Biochemist: The target is a STAS/SEC14 domain-containing protein from Hymenobacter.

Its sequence is: MIPTPPLPLLQLTPRPDLGILMGRWGFQPGPAQLPAAYEELARVGLREKCCFWLQDIRRRTLNDPQTTQWLLTDFFPDMAAQLGARLCVAYLVGPDLHQQIVTGPAFAPIDSYTGQPFVVGFFGDEGEAISWLTAQQEAAHP

The starting minibinder is: SKKLSPEERALYEKQKAAAKKLIEVVKNAPKPKVTEKHLKFLQKVVEKAEREGESNLSVYAFLYALLAL

Predicted starting complex, target first:
Amino acid sequence: MIPTPPLPLLQLTPRPDLGILMGRWGFQPGPAQLPAAYEELARVGLREKCCFWLQDIRRRTLNDPQTTQWLLTDFFPDMAAQLGARLCVAYLVGPDLHQQIVTGPAFAPIDSYTGQPFVVGFFGDEGEAISWLTAQQEAAHP
Amino acid sequence: SKKLSPEERALYEKQKAAAKKLIEVVKNAPKPKVTEKHLKFLQKVVEKAEREGESNLSVYAFLYALLAL
Repeated sequence: MIPTPPLPLLQLTPRPDLGILMGRWGFQPGPAQLPAAYEELARVGLREKCCFWLQDIRRRTLNDPQTTQWLLTDFFPDMAAQLGARLCVAYLVGPDLHQQIVTGPAFAPIDSYTGQPFVVGFFGDEGEAISWLTAQQEAAHP
Repeated sequence: SKKLSPEERALYEKQKAAAKKLIEVVKNAPKPKVTEKHLKFLQKVVEKAEREGESNLSVYAFLYALLAL
């Protein structure tokens, strides 16, 4: 039996042809590891000067709630400030979770992002995530 | 309200339980070092969840997705 190599926690692939920073998350890190992984994502995002991120989290499970709060109150705003631009992150989720998010369109909280330095979208299809990021790029550079 | 299959009910309850943990963290957050504007996004999402979460099936799913970032 040939052992399958373990997936990396986070594999980053800049796509300058698309203007997107792609991340593929291989598993759920512990709470001590997650900030370091996001700091690596930030380092690459700053190097590439890229504020349009596609993050494939289909292999992830749940963070502790403090990590989610940190991302939304600290990390994303700070990243946008360092980039000098609004940060747009498309998260690729499993189709079942995506279906549950979109079955109640009244909660789609686009207005919740009004005035925020970031916007997060959830998608069950990579092509749709890329299309959404392309639309965000076009809105920023008409 | 819409009747849920047993599988849909189980998923909803899982999402609700996880979402309630995030709700508690946000409600109990100390005053942040960041501007109040950034905390207000989460507070608005939490307020919507408390108002609508039992009547809108997607609200807890959205909070659950935020836990997976």

Structural biologist: All the structures and binding outcomes here are computed predictions, and none has been measured.

Biochemist: What does Lys21Phe + Asn56Leu do to the binder?

Structural biologist: It scores far below the starting sequence, which remains the parent. Binder Lys21 and Asn56 only graze target Pro65 and Gly104, respectively. The variant cannot be placed reliably, and those light contacts don't explain why.

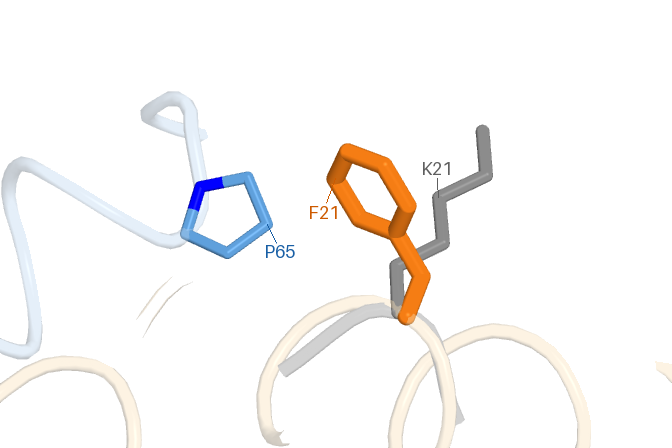
Lys21Phe is overlaid on the parent's pose near target Pro65, with the old side chain gray, the new one orange and the target blue. Dashes in these pictures mark polar contacts in a single prediction; the discussion ignores those that don't recur across predictions.

Biochemist: What about Leu39Tyr + Val45Met?

Structural biologist: Computed binding goes up, and both substitutions carry forward. In the binder's second helix, Tyr39 has less contact with target Thr73 than leucine does, while Met45 reaches target Ser112 where valine has no steady partner. Methionine's extra length may help, but neither substitution is tested alone.

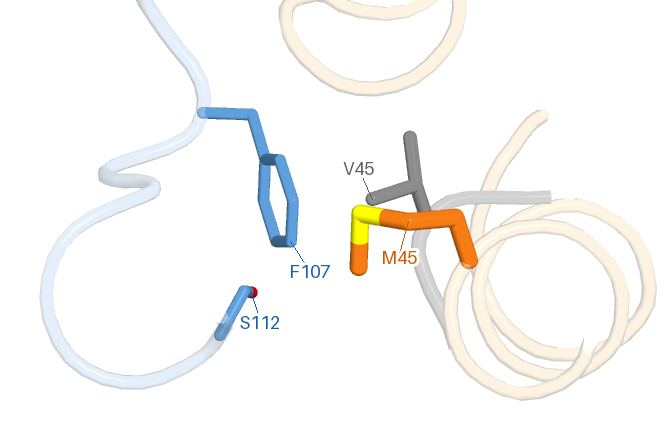
Val45Met is shown with target Phe107 and Ser112.

Biochemist: How does Val26Ser + Leu69Glu fare?

Structural biologist: It scores far below the parent sequence and is dropped. Binder Val26 just brushes target Gln69, but the binder's terminal Leu69 nestles among target Leu71, Leu72, Phe76, Tyr91 and Phe122. The variant has no dependable pose, plausibly because burying a charge in that hydrophobic pocket is costly, though Val26Ser may contribute.

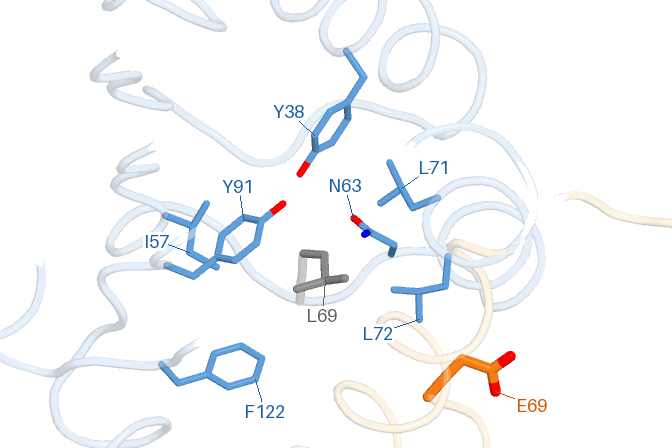
Leu69Glu is overlaid on the parent's pose among target Leu71, Leu72, Tyr91 and Phe122.

Biochemist: And Val34Ala?

Structural biologist: That scores above the parent sequence and replaces it. Neither residue at this binder loop position keeps a steady target contact. Elsewhere, binder His38 gains packing against target Thr73, and the backbone of binder Leu69 gains a hydrogen bond to target Tyr38, so the benefit may be indirect.

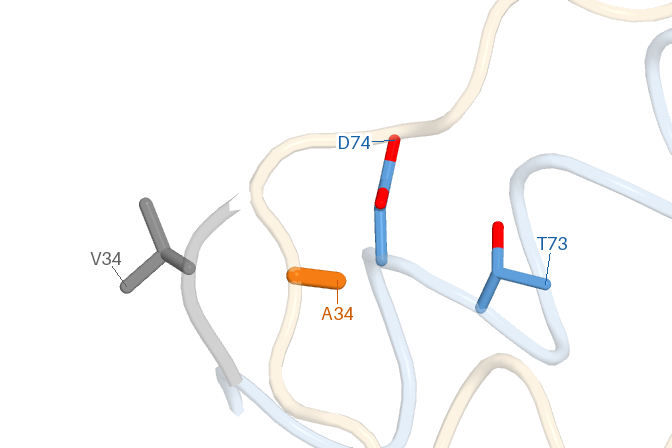
Val34Ala appears near target Thr73 and Asp74, with the old binder overlaid on the new pose.

Biochemist: What happens with Gln15Leu + Ala68Ser?

Structural biologist: Computed binding goes down sharply, so the parent stands. Binder position 15 loses its faint contact with target Gln100. Binder Ala68 sits lightly against target residues including Ile57, Leu62 and Leu97, while Ser68 makes a backbone hydrogen bond to target Arg60. Packing also shifts elsewhere, with binder Met45 leaving target Ser112. A hydroxyl may suit those greasy neighbors poorly, but the two effects aren't separated.

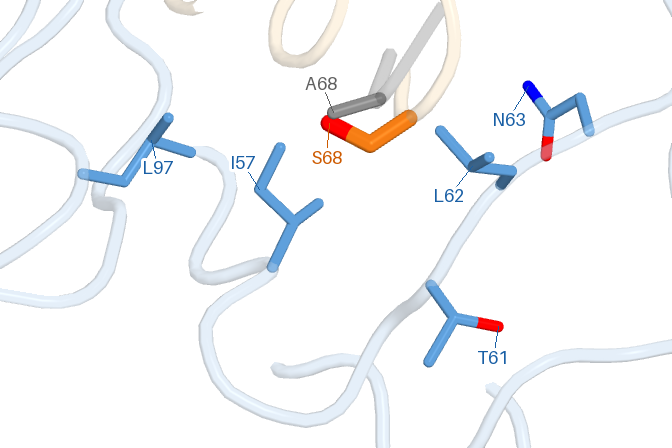
Ala68Ser is shown with target Ile57, Thr61, Leu62, Asn63 and Leu97.

Biochemist: What does Arg51Lys give?

Structural biologist: Computed binding is essentially unchanged, and the parent keeps arginine. Both side chains are positive, and neither engages the target from this spot on the second helix.

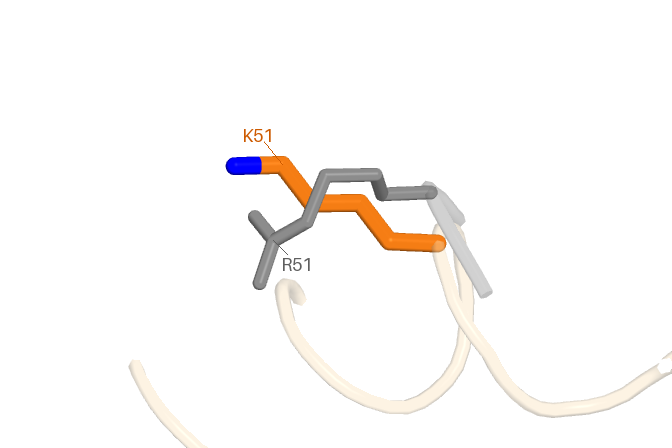
Arg51Lys is shown with no target residue close enough to draw.

Biochemist: How about Leu69Trp?

Structural biologist: It scores far below the parent sequence. Binder Leu69 fills the hydrophobic pocket while its backbone hydrogen-bonds to target Tyr38, Arg60 and Asn63. With tryptophan, no trustworthy arrangement emerges. Hydrophobicity alone seems insufficient, and the indole is probably too bulky.

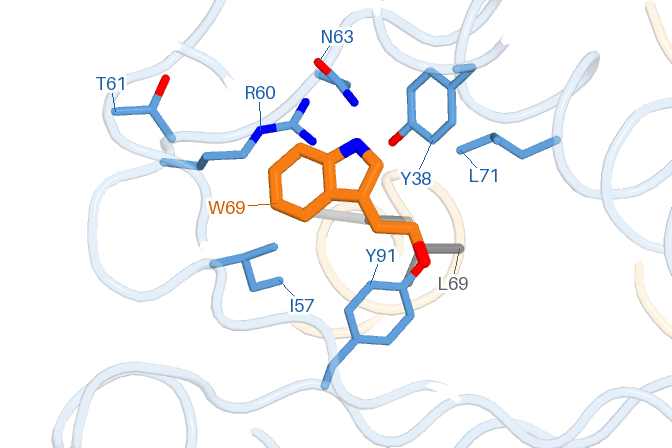
Leu69Trp is shown with target Tyr38, Arg60, Asn63, Leu71 and Tyr91.

Biochemist: And Leu69Gln?

Structural biologist: Computed binding goes down steeply here too, and the binder's placement becomes uncertain. Glutamine is nearer leucine's size, but its amide presumably finds little to compensate for losing water beside target Leu71, Phe76 and Phe122.

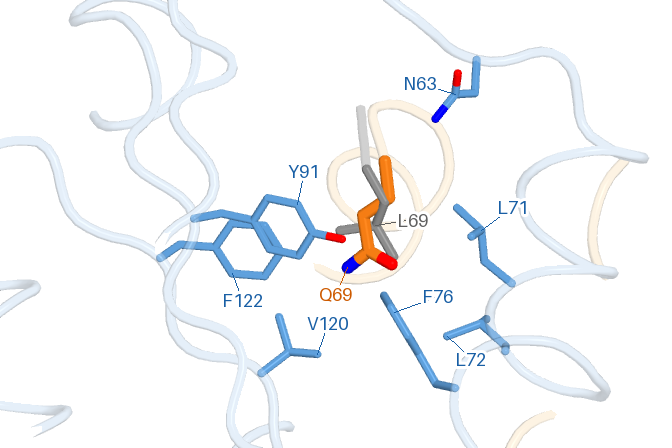
Leu69Gln is shown among target Leu71, Leu72, Phe76, Tyr91 and Phe122.

Biochemist: Where does Lys37Thr + Leu69Tyr land?

Structural biologist: It scores far below the parent sequence, without a reliable pose. Binder Lys37 only skims target Gly115 and Gln116, so the likelier cause is putting a large, polar-tipped ring in leucine's pocket. This trial can't establish that, however.

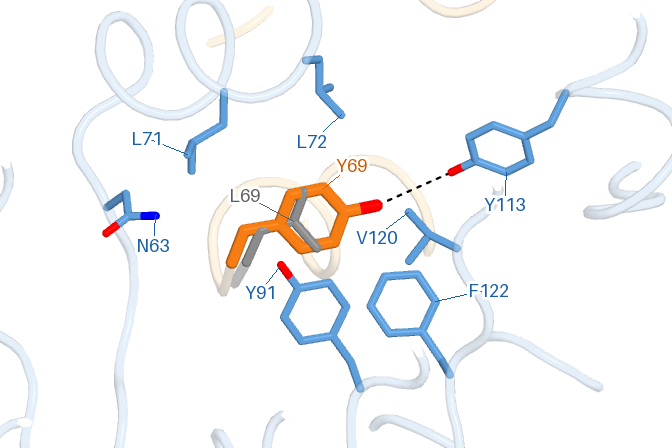
Leu69Tyr is shown with target Leu71, Leu72, Tyr91 and Phe122.

Biochemist: What comes of Lys21Tyr + Leu69Phe?

Structural biologist: Computed binding goes down a long way, and the new contacts can't be assigned with confidence. Phenylalanine is nonpolar, but its flat ring may not fit where branched leucine does. Replacing binder Lys21, beside target Pro65, could also matter.

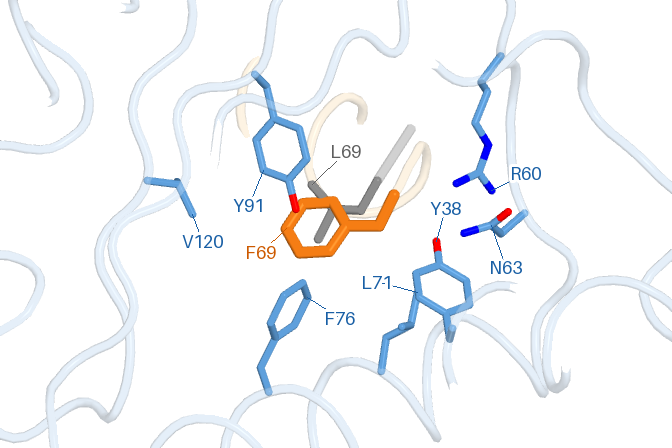
Leu69Phe is shown with target Tyr38, Leu71, Phe76 and Tyr91.

Biochemist: What about Leu22His + Phe41Trp?

Structural biologist: The pair scores far below the parent sequence. Binder His22 keeps leucine's contacts with target Pro65 and Thr68. Binder Trp41, like phenylalanine, lies against target Leu72, Tyr113, Gln116 and Phe118, and it hydrogen-bonds to the backbone of target Ser112, which loses its packing with binder positions 41 and 45. With so much preserved, the contacts don't readily explain a loss this large.

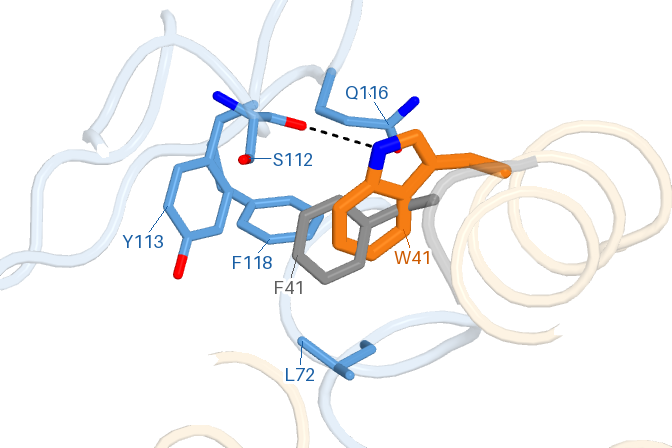
Phe41Trp is shown with target Leu72, Ser112, Tyr113, Gln116 and Phe118.

Biochemist: And Lys21Phe by itself?

Structural biologist: Computed binding goes down heavily. Binder Phe21 rests against target Pro65 more fully than lysine does, but binder Phe41 loses target Leu72 and Phe118, and binder Met45 loses target Ser112. Other contacts form, so the ring may shift how the binder sits, at a net cost.

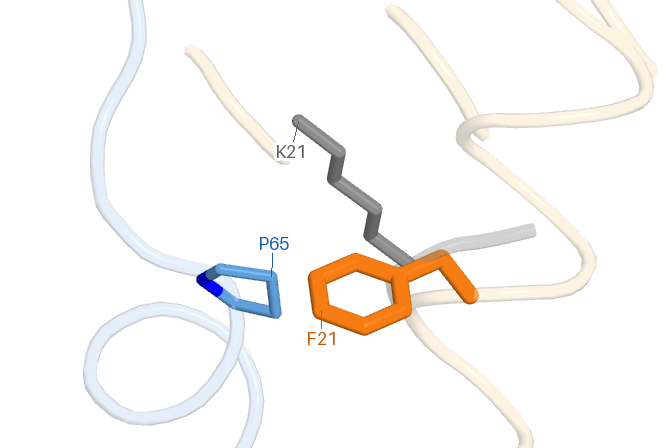
Lys21Phe is shown beside target Pro65.

Biochemist: How does Leu66Ile + Leu69Glu do?

Structural biologist: It scores far below the parent sequence and yields no convincing pose. Binder Leu66, in the third helix, contacts target Leu72 and makes a backbone hydrogen bond to target Thr68. Beta-branched isoleucine might disturb that helix, though glutamate in the hydrophobic pocket is again the stronger suspect.

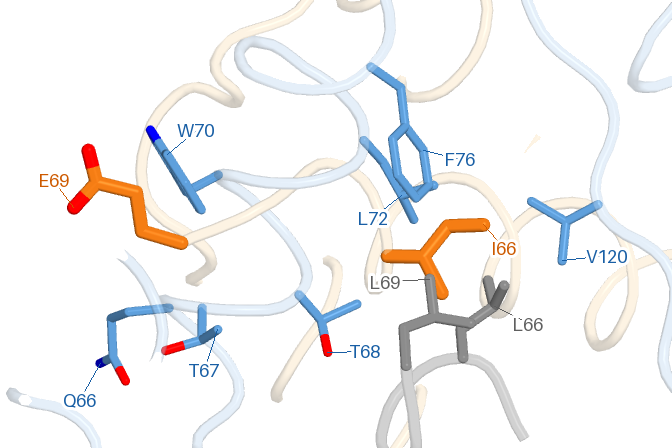
Leu66Ile + Leu69Glu is overlaid on the parent's pose near target Thr68, Leu72, Phe76 and Val120.

Biochemist: What does Val25Ala + Leu67Ser do?

Structural biologist: Computed binding goes down, though less severely. Binder Ala25 keeps target Pro65 but loses valine's contacts with target Gln66 and Gln69. Binder Ser67 retains the backbone hydrogen bond with target Asn63 but gives up leucine's packing against target Leu62 and Pro65. Both smaller side chains cover less surface, which may explain the decline.

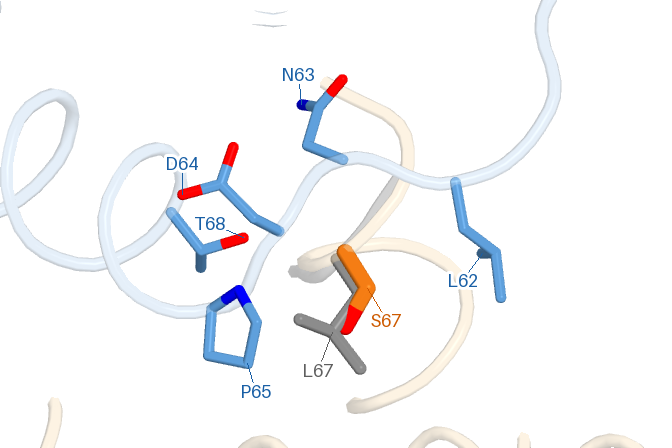
Leu67Ser is shown with target Leu62, Asn63 and Pro65.

Biochemist: And Leu22Asn?

Structural biologist: That scores far below the parent sequence, which again stays. Binder Leu22, in the first helix, covers target Pro65 and Thr68, and with asparagine the complex is no longer clearly defined. This patch seems to prefer a nonpolar partner, which also fits the histidine trial.

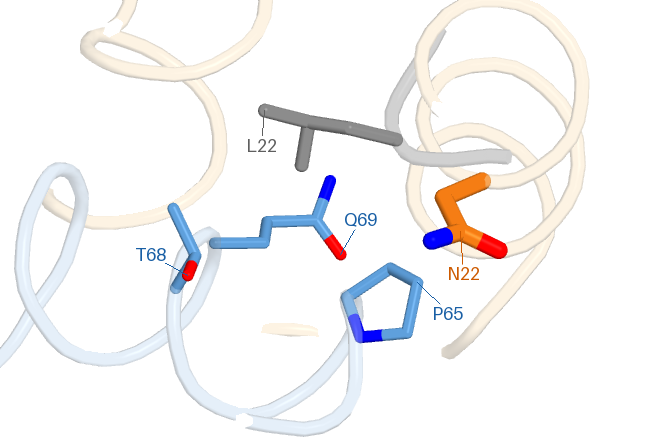
Leu22Asn is overlaid on the parent's pose near target Pro65, Thr68 and Gln69.

Biochemist: What happens with Thr35Asn + His38Gln?

Structural biologist: Computed binding goes up, and both substitutions are kept. In the binder's loop, Thr35 has no steady partner, whereas Asn35 hydrogen-bonds to target Asp78 and the backbone of target Thr73 and rests against target Pro77. Binder Gln38 gives up histidine's contacts with target Thr73, keeps target Pro77, and adds target Pro117 and a hydrogen bond to target Gln116. The amides appear to suit this partly polar surface, but the credit belongs to the pair.

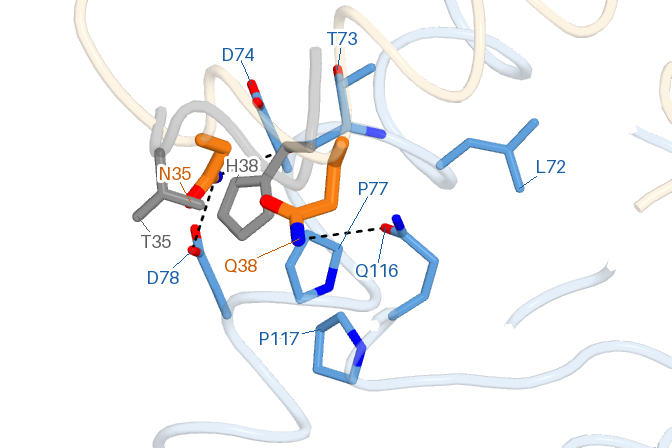
Thr35Asn + His38Gln is shown with target Thr73, Pro77, Asp78, Gln116 and Pro117.

Biochemist: Which design comes out best overall?

Structural biologist: The one carrying Val34Ala + Thr35Asn + His38Gln + Leu39Tyr + Val45Met. It scores far above the start and has a confidently predicted interface.

Its sequence is: SKKLSPEERALYEKQKAAAKKLIEVVKNAPKPKANEKQYKFLQKMVEKAEREGESNLSVYAFLYALLAL

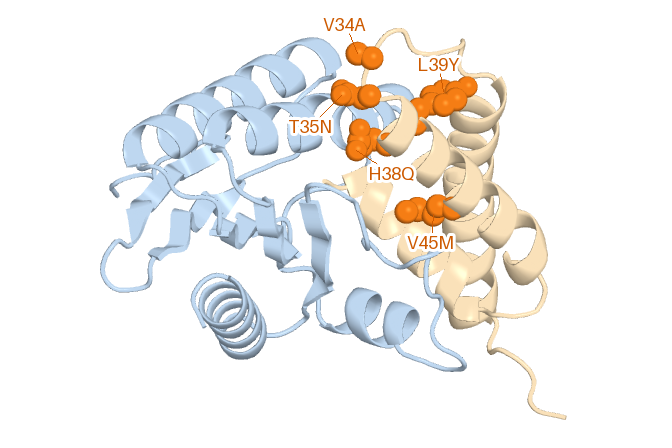
The final complex shows the target in pale blue and the binder in pale orange, with side chains that differ from the start as orange spheres.

Biochemist: So what does this target want from a binder?

Structural biologist: Most clearly, the predictions favor leucine at binder position 69, with its side chain among target Leu71, Phe76, Tyr91 and Phe122 and its backbone hydrogen-bonded to target Arg60 and Asn63. They also favor nonpolar cover around target Pro65, from binder Leu22 and, on paired evidence, Val25 and Leu67. Binder Phe41 lies against target Tyr113, and binder Val59 and Phe62 against target Phe107, although those last two positions are never varied.

The predicted gains come from a small residue at binder position 34, amides at 35 and 38 together, and Tyr39 with Met45. The predictions argue against polar, charged or aromatic replacements for binder Leu69, with glutamine and tryptophan the isolated cases. They likewise disfavor polar residues at binder position 22 and aromatic rings at 21, even where a ring adds local contact.